Side-chain swaps in an antibody against a plasmid stabilization protein

The target is a plasmid stabilization system protein from Actinomycetes, or possibly one domain of it. The site comprises a strand near its N-terminus, a short loop, and helical surface mixing hydrophobic and basic side chains.

Target sequence: MSCEIELRPAALRALKRVDRQDQPRIQGAIALLAADPRPPGAKALQGCDALRIRVGDYRTIYTVQDNRLLVIVVTLGHRREVDR

The binder was an antibody Fv with this starting sequence: VH: EVQLVESGPALVKPTQTLTLTCSFSGFSPTSDLYDISWIRQPPGKALEWLALIMLDPDTDYITYSSSLKTRLTISKDTSKSQVVLTMTNMDPVDTATYYCARILSDDDSSSVYIDLWGRGTLVTVSS VL: QPVLTQPPSASGTPGQRVTISCSGSSSNINIFPPSWYQQVPGTAPKLLIYGTSNRASGVPDRFSGSKSATSASLAISGLQSEDEADYYCAALMGIFDIYTVFGGGTKLTVL

Predicted starting complex, target first:
Amino acid sequence: MSCEIELRPAALRALKRVDRQDQPRIQGAIALLAADPRPPGAKALQGCDALRIRVGDYRTIYTVQDNRLLVIVVTLGHRREVDR
Amino acid sequence: EVQLVESGPALVKPTQTLTLTCSFSGFSPTSDLYDISWIRQPPGKALEWLALIMLDPDTDYITYSSSLKTRLTISKDTSKSQVVLTMTNMDPVDTATYYCARILSDDDSSSVYIDLWGRGTLVTVSS
Amino acid sequence: QPVLTQPPSASGTPGQRVTISCSGSSSNINIFPPSWYQQVPGTAPKLLIYGTSNRASGVPDRFSGSKSATSASLAISGLQSEDEADYYCAALMGIFDIYTVFGGGTKLTVL
């Protein structure tokens, strides 16, 4: 049983800015969240219900609603930008 | 007032290249919230998406219909508030009304949708 | 490529409630709730419903939208003669190669 993936508009805008060379890897990682929303390497963020995964120089922040089988991608950013 | 206006030839001969211009006004041509899309509709038939370009000048983000990709080129000129679509090798089956549309990335409603359509321009490809 | 399926036609008499479906194939990546567009014959489409159930400015309360797992519905209650039009659902698809998919359209006839 796999989850549905939704993106917040801000996440969609961020995806449009990902370097072309990194896009397939990040697309693949987001797609895998449908089958396994808590893969190895996922970390809970402090102070909120969000999770983070890293793919190369990018971090994807998402939430999981288990009772709805739903993953919501909240934002994505380059490591340099997100660390600010 | 916010507007999108399509312009281009009404009649094109087979094999010619179609060039359509979308001129827009009443909103920022550099907003990161808007994309411009081209959509066509053959007479009596369904809407068909063609291409999308993000208006934000910090990105060259463009996507095309997979079935028409080799025939389409989309570009923008933010100083003129214009988006241009070029479609090569026109054929009578490409006869359609061509629409320019604005896509809004709406944080308040957590959704992405077409919030404004141009009036459309009919392009007929002669036999 | 995902397909959005709509019935080709629907009909009702004034005052009735009509529902138009929009069914997607199984895809759970980058599926947004469909938006709905009304196209009166001879005119451009206009936004009717966005974000599953939000009405665009000027759209009467008798128009409503809803969603289930792989489908969306547009409902028109209190059907009126001016509701006679073509109705399209649409959704943004993809993660990096973002594209719009339109349903085939539903011609609504008011009897």
């Amino acid at each position: 049983m796999s989850c549905e993936i939704e993106l917040r508009p801000a996440a969609l805008r961020a995806l449009k800015r990902v370097d072309r060379q990194d896009q397939p890897r990040i697309q693949g990682a987001i797609a895998l969240l449908a089958a396994d929303p808590r893969p190895p390497g996922a970390k809970a963020l402090q102070g909120c219900d969000a999770l983070r995964i890293r793919v190369g120089d990018y971090r994807t922040i998402y939430t999981v609603q288990d009772n709805r089988l739903l993953v919501i991608v909240v934002t994505l950013g380059h490591r340099r930008e997100v660390d600010r | 007032e916010v507007q999108l206006v399509e312009s281009g030839p009404a009649l094109v001969k087979p094999t010619q290249t179609l060039t359509l211009t979308c001129s827009f006004s009443g909103f920022s041509p550099t907003s990161d919230l808007y994309d411009i899309s081209w959509i066509r509709q053959p007479p009596g038939k369904a809407l068909e998406w063609l291409a999308l370009i993000m208006l934000d000048p910090d990105t060259d983000y463009i996507t095309y219909s997979s079935s028409l990709k080799t025939r389409l080129t989309i570009s923008k000129d933010t100083s003129k508030s214009q988006v241009v679509l070029t479609m090569t090798n026109m054929d009578p089956v490409d006869t359609a009304t061509y629409y320019c549309a604005r896509i809004l990335s709406d944080d308040d409603s957590s959704s992405v949708y077409i919030d404004l359509w141009g009036r459309g321009t009919l392009v007929t490809v002669s036999s | 490529q995902p397909v959005l399926t709509q019935p080709p036609s629907a009909s009702g008499t004034p005052g009735q409630r009509v529902t138009i479906s929009c069914s997607g194939s199984s895809s759970n990546i980058n599926i947004f709730p469909p938006s709905w567009y009304q196209q009166v014959p001879g005119t451009a489409p206009k936004l009717l419903i966005y974000g599953t159930s939000n009405r665009a400015s000027g759209v009467p309360d008798r128009f409503s939208g809803s969603k289930s797992a792989t489908s969306a519905s547009l409902a028109i209650s209190g059907l009126q003669s001016e509701d006679e039009a073509d109705y399209y659902c649409a959704a943004l698809m993809g993660i990096f190669d973002i594209y719009t998919v339109f349903g085939g359209g539903t011609k609504l006839t008011v009897l």

H: and L: mark the antibody's heavy and light chains, and unprefixed residues belong to the target. Numbering is sequential along each chain. Every structure here is a model, and every binding outcome was predicted from those models rather than measured. Each mutant was made from the running best and compared with it, beginning with the starting design.

1. The swap L:I95F came out ahead in the prediction and became the running best. In CDR-L3, isoleucine had rested against Leu15, Gln27 and Ile30. Phenylalanine kept those neighbours and also reached Leu7, which suggests that the larger ring covered this mostly hydrophobic patch more fully.

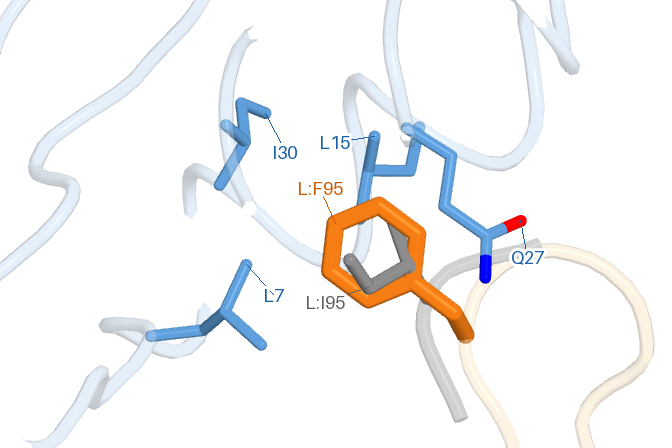
L:I95F beside Leu7, Leu15, Gln27 and Ile30, with the old side chain in gray, the new one in orange and target residues in blue. The close-ups each come from a single predicted structure, whose polar contacts are dashed; the description keeps to bonds found in a majority of the models.

2. With H:S105Y in CDR-H3, computed binding went up, and the swap was carried forward. Serine had touched only Arg13, whereas tyrosine lay against Pro9, Leu12, Arg13 and Lys16 and hydrogen-bonded to the lysine. H:Asp107 also gained a hydrogen bond to the Ala10 backbone, although H:Val112 lost Leu12. A broad ring with a polar tip plausibly suited a helix offering both carbon surface and charged groups.

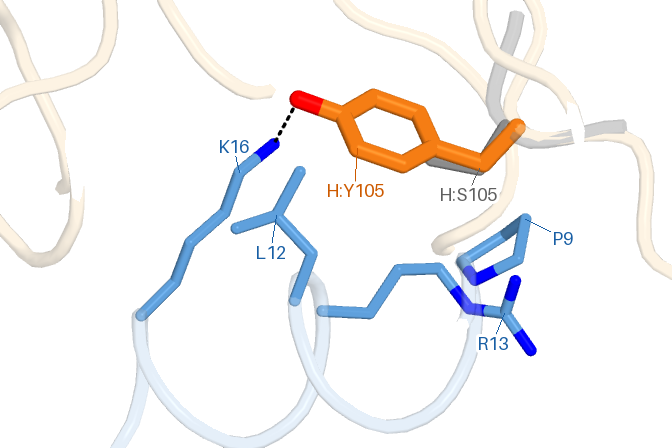
H:S105Y with Pro9, Leu12, Arg13 and Lys16.

3. The mutant combining H:D107Q, H:V112T and L:S26T fell far behind in the prediction and was dropped. H:Asp107 had formed a salt bridge with Arg13 and a hydrogen bond to the Ala10 backbone; glutamine merely rested against Pro9 and Ala10. H:Thr112 loosened valine's contact with Pro9, while L:Thr26 sat more firmly against Glu4 than serine had. The lost charge pair was a likely cost, but no swap was tested alone.

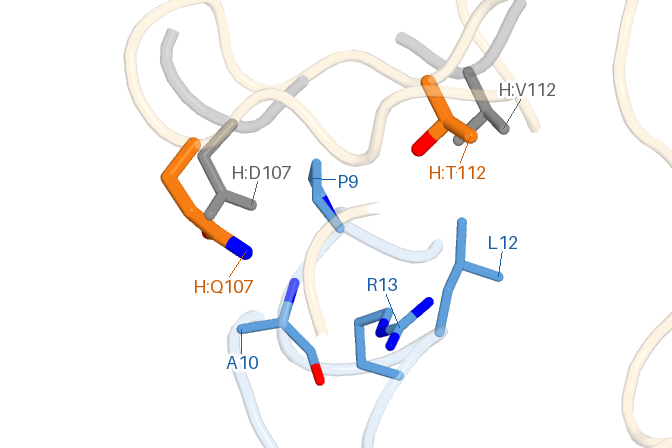
H:D107Q and H:V112T with Pro9, Ala10, Leu12 and Arg13.

4. Computed binding went down with H:D32S, so the running best stood. This CDR-H1 aspartate had lain against Arg13 and formed salt bridges with both Arg13 and Arg17. Serine offered only a backbone hydrogen bond to Arg13. Removing a negative charge beside these arginines probably accounted for the decline.

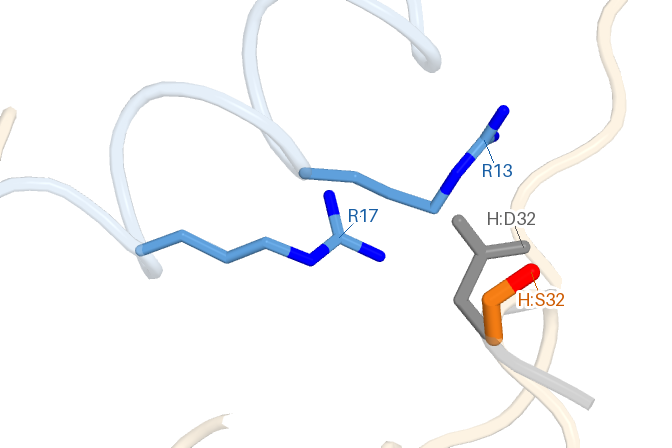
H:D32S with Arg13 and Arg17.

5. L:I29L left the prediction essentially level and was not kept. Isoleucine in CDR-L1 had touched Ile5 and Leu7, while leucine made no lasting contact with the target. That hydrophobic contact apparently contributed little.

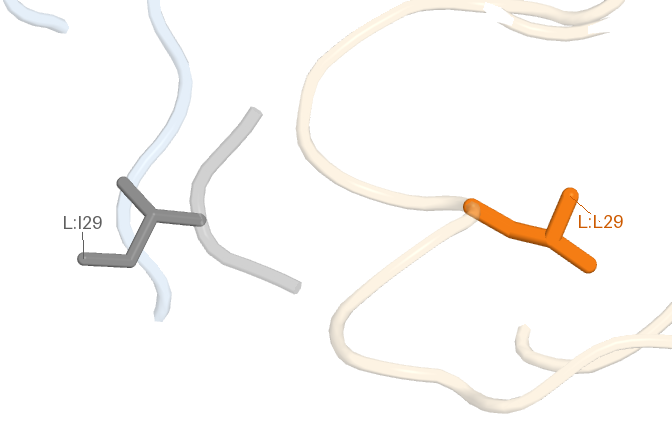
L:I29L, with the old binder overlaid on the new pose and no target residue near enough to draw.

6. H:Y61R sent computed binding sharply down and was discarded. The CDR-H2 tyrosine had leaned against Lys16. Arginine kept that contact and added hydrogen bonds to the backbone of Lys16 and Val18, but brought its positive charge close to Arg20. H:Tyr105 also lost its packing against Lys16. Repulsion and the missing ring may together have outweighed the new bonds.

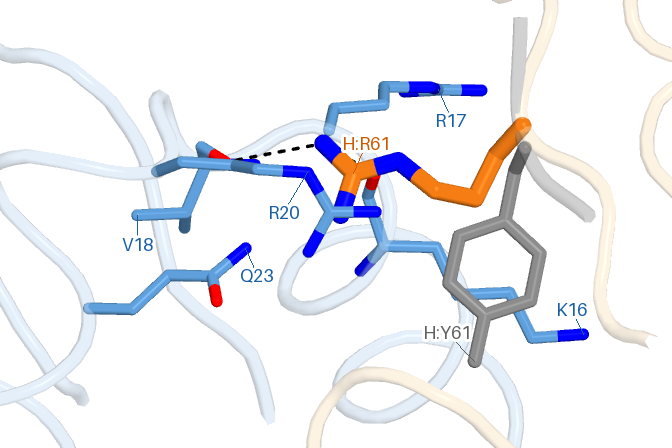
H:Y61R with Lys16, Arg17, Val18, Arg20 and Gln23.

7. The prediction hardly moved with H:D56S, and the running best was retained. In CDR-H2, aspartate's salt bridge to Arg17 gave way to a hydrogen bond from serine. Nearby H:Asp58 took up a salt bridge with the same arginine, and L:Asn30 gained a backbone hydrogen bond with Ile5. A neighbouring acid seems to have covered for the one removed.

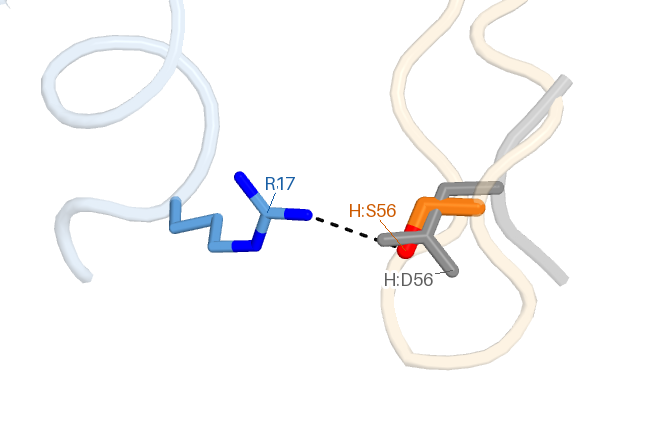
H:D56S with Arg17.

8. H:D106V came out behind in the prediction and was set aside. Aspartate and valine alike only grazed Pro9 from CDR-H3, so the contacts did not explain the result. A change in loop shape or the loss of negative charge near a basic surface could have contributed.

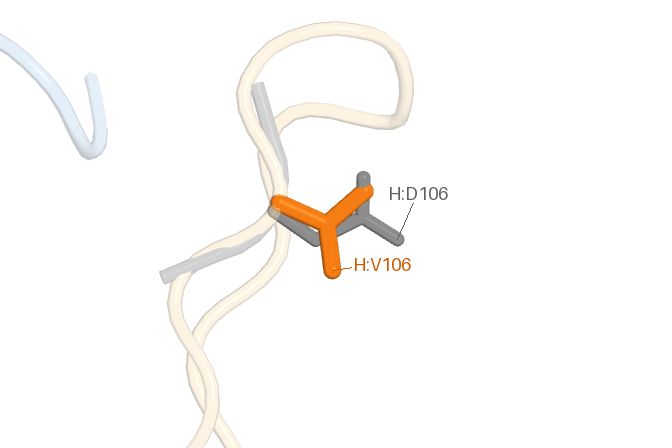
H:D106V, with no target residue near enough to draw.

9. Together, H:S110N, L:P33Y and L:M93P raised computed binding, giving a new running best. H:Ser110 had only brushed Arg8 and Pro9, whereas asparagine hydrogen-bonded to Glu6. L:Tyr33 reached the Leu7 backbone with a hydrogen bond, where proline had made no lasting contact. Neither L:Met93 nor its replacement engaged the target. The antibody also settled differently: H:Asp56 and H:Asp58 came to rest against Arg17, while H:Asp35 lost its salt bridge to Lys16 and H:Tyr105 lost its Leu12 contact and Lys16 hydrogen bond. The new bonds to the strand may have helped, but the credit belonged to the swaps as a group.

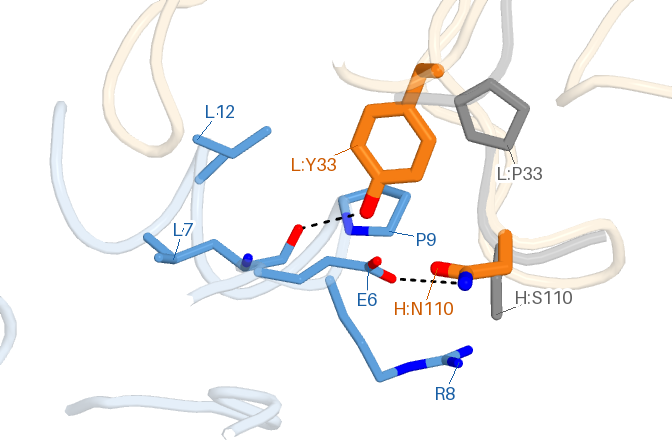
H:S110N and L:P33Y with Glu6, Leu7, Arg8, Pro9 and Leu12.

10. A mutant carrying H:Y61K, H:N110V and L:F32Y came out far behind in the prediction and went no further. H:Lys61 lay against Arg17 instead of tyrosine's partner, Lys16. H:Val110 could not make asparagine's hydrogen bond to Glu6, and L:Tyr32 lost phenylalanine's faint contact with Ile5 and Glu6. H:Thr59 and L:Phe96 also lost hydrogen bonds to Lys16, although H:Asp107 gained a salt bridge with Arg8. Positive charge at H:61 was again a suspect, though not an isolated one.

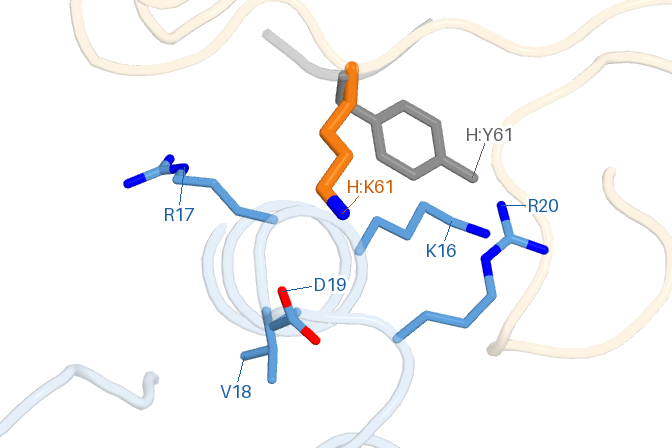
H:Y61K with Lys16, Arg17, Val18, Asp19 and Arg20, the old binder overlaid on the new pose.

11. H:D32Y, H:L33F and H:D56E jointly lowered computed binding and were not adopted. H:Tyr32 preserved aspartate's backbone hydrogen bond to Arg13, while H:Phe33 lost leucine's slight touch on that residue. H:Glu56 formed salt bridges with Arg13 as well as Arg17, but H:56, H:58 and H:59 no longer nestled against Arg17, and H:Thr59 lost its bond to the Lys16 backbone. The extra salt bridge apparently could not offset the other changes.

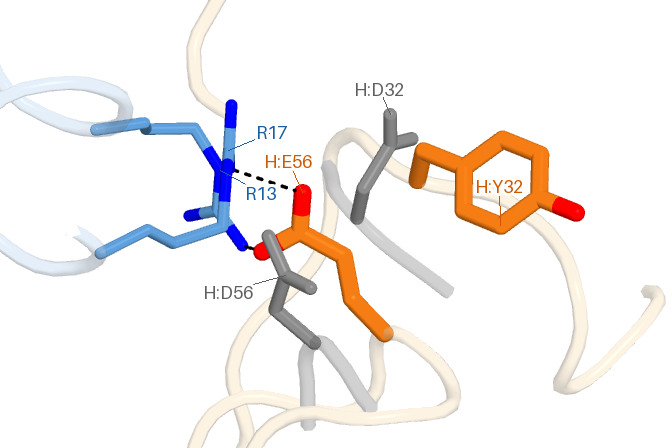
H:D56E and H:D32Y with Arg13 and Arg17.

12. With L:T52I, the design slipped behind in the prediction, leaving the running best in place. Neither threonine nor isoleucine at this CDR-L2 position held a contact with the target, and H:Tyr105 even regained Leu12. The contacts gave no reason for the decline.

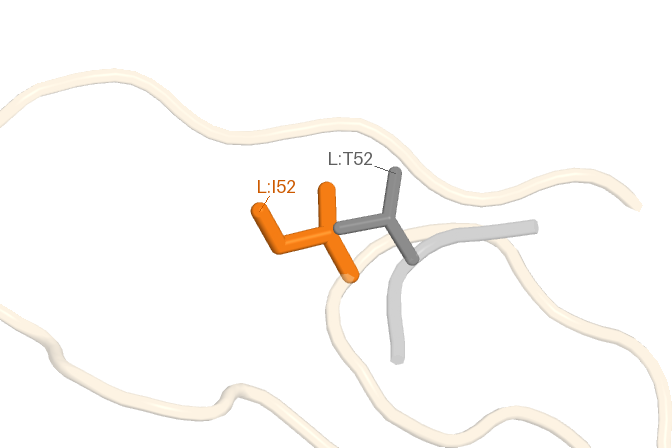
L:T52I, with no target residue near enough to draw.

13. Computed binding dropped steeply with H:Y61E, H:S111L and L:F32G, and the mutant was rejected. Beforehand, H:Tyr61 had lain against Lys16, H:Ser111 had skimmed Pro9, and L:Phe32 had skimmed Ile5 and Glu6. The new complex could not be modelled reliably, so its contacts were unknown. An acid at H:61 might have seemed a natural partner for lysine, but this combination gave that idea no support.

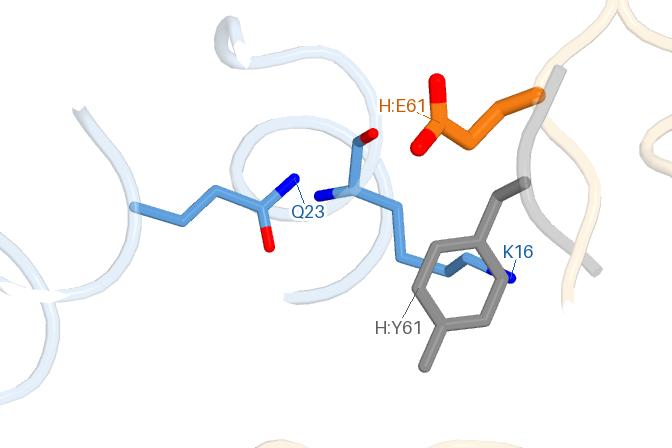
H:Y61E with Lys16 and Gln23.

14. H:Y61M on its own finished behind in the prediction, so tyrosine stayed. Methionine still lay against Lys16, but H:Asp58 and H:Thr59 lost their contact with Arg17, and L:Ile98 lost Leu12. Since an uncharged replacement also fell short, charge could not be the whole story here. The rigid ring may have helped seat the surrounding loops.

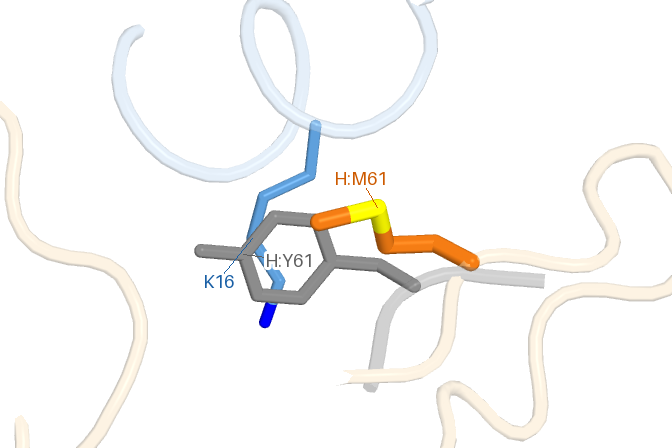
H:Y61M with Lys16.

15. Combining H:M54D, H:D58S and H:Y105S made no clear difference to computed binding, and the swaps were not kept. H:Met54 had touched Arg13 and Lys16; aspartate gave up the former but formed a salt bridge with the latter, as did H:Asp35. H:Ser58 only brushed Arg17, where aspartate had sat closely. H:Ser105 lost tyrosine's contact with Pro9 but still touched Arg13 and hydrogen-bonded to it. Charge pairing at Lys16 may have balanced the lost packing, making the earlier benefit of tyrosine dependent on context.

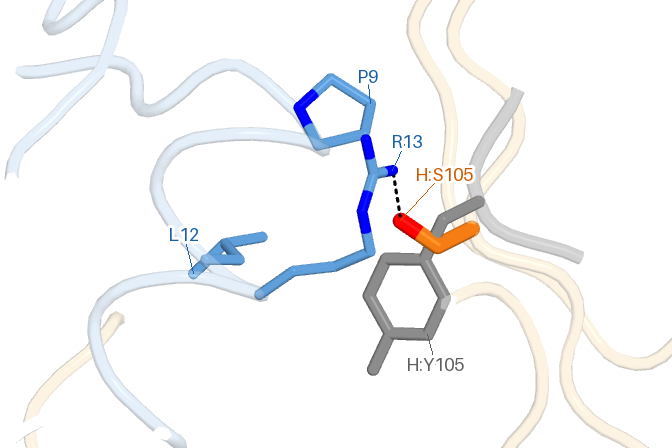
H:Y105S with Pro9, Leu12 and Arg13.

16. H:D32Q took computed binding down and was passed over. Glutamine kept the backbone hydrogen bond to Arg13 and added contact with Arg17, yet H:Asp56 and H:Asp58 lost their packing there and H:Thr59 lost its bond to Lys16. H:Tyr105 recovered Leu12 and its Lys16 hydrogen bond. As with serine, a neutral residue did less well, suggesting that aspartate's charge mattered even in a pose where it formed no salt bridge.

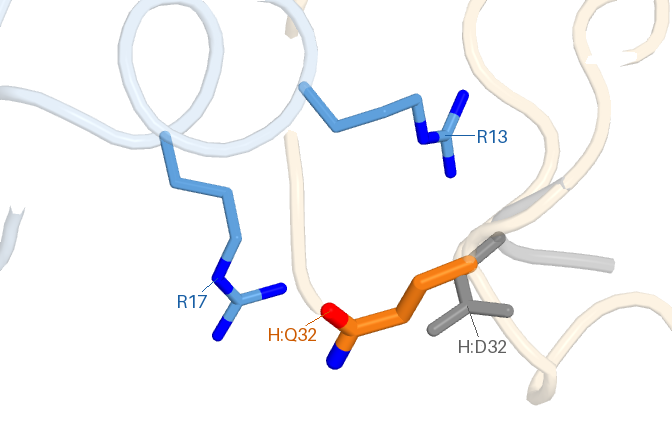
H:D32Q with Arg13 and Arg17.

17. The mutant with H:M54D, H:T59S and L:T52I drew level in the prediction and did not replace the running best. H:Asp54 again traded methionine's Arg13 contact for a salt bridge with Lys16, joined by H:Asp35. H:Ser59 lost threonine's hydrogen bond to the Lys16 backbone and its close fit against Arg17, while L:52 remained out of contact. Because L:T52I alone had been unfavourable, something here probably compensated, perhaps H:Asp54, although that swap was never isolated.

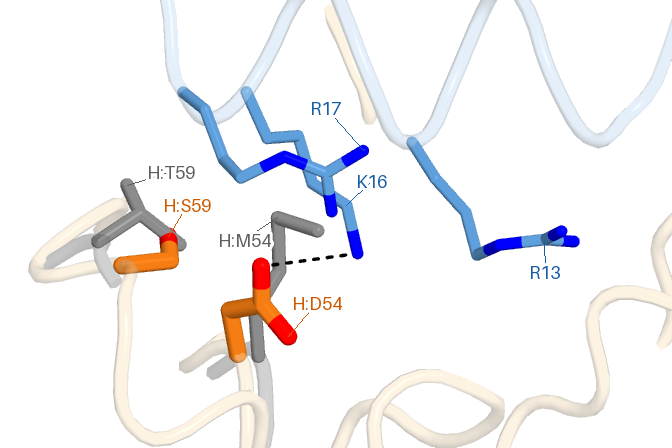
H:M54D and H:T59S with Arg13, Lys16 and Arg17.

The overall best was mutant 9, carrying H:S105Y, H:S110N, L:P33Y, L:M93P and L:I95F. It came out far ahead of the starting design in the prediction, with moderate confidence in its modelled interface.

Final sequence: VH: EVQLVESGPALVKPTQTLTLTCSFSGFSPTSDLYDISWIRQPPGKALEWLALIMLDPDTDYITYSSSLKTRLTISKDTSKSQVVLTMTNMDPVDTATYYCARILYDDDSNSVYIDLWGRGTLVTVSS VL: QPVLTQPPSASGTPGQRVTISCSGSSSNINIFYPSWYQQVPGTAPKLLIYGTSNRASGVPDRFSGSKSATSASLAISGLQSEDEADYYCAALPGFFDIYTVFGGGTKLTVL

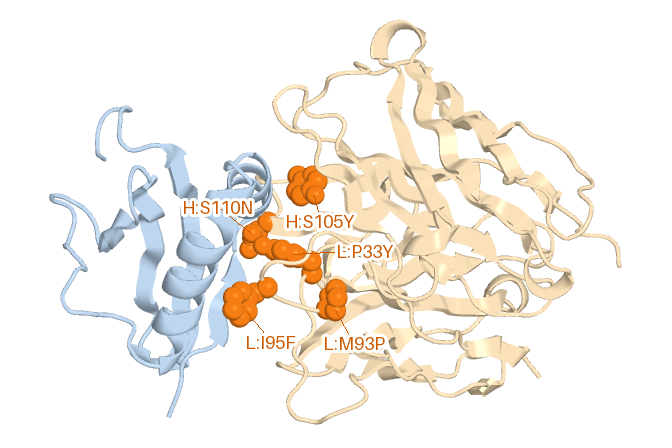
The whole final complex, with the target in pale blue, the binder in pale orange and side chains that differ from the start as orange spheres.

For this target, the predictions favoured aromatic cover over the hydrophobic patch. In the final model, L:Phe95 lay against Ile5 and Ala31, and L:Phe96, which was never varied, covered Leu7, Leu15, Gln27 and Ile30. Along the basic helix, they favoured tyrosine at H:61 against Lys16 and, less strictly, at H:105 against Pro9 and Arg13. Aspartate was preferred at H:32 and H:106, and probably at H:107, whereas H:56 tolerated serine with another acid nearby. At the strand, they favoured hydrogen-bonding side chains, H:Asn110 to Glu6 and L:Tyr33 to the Leu7 backbone, as a set with L:Pro93.

The predictions argued against replacing H:Tyr61, especially with a positive charge, and against neutralizing H:Asp32. They also gave reason for caution with hydrophobic swaps at H:106 and L:52, which lowered computed binding despite making little or no contact with the target.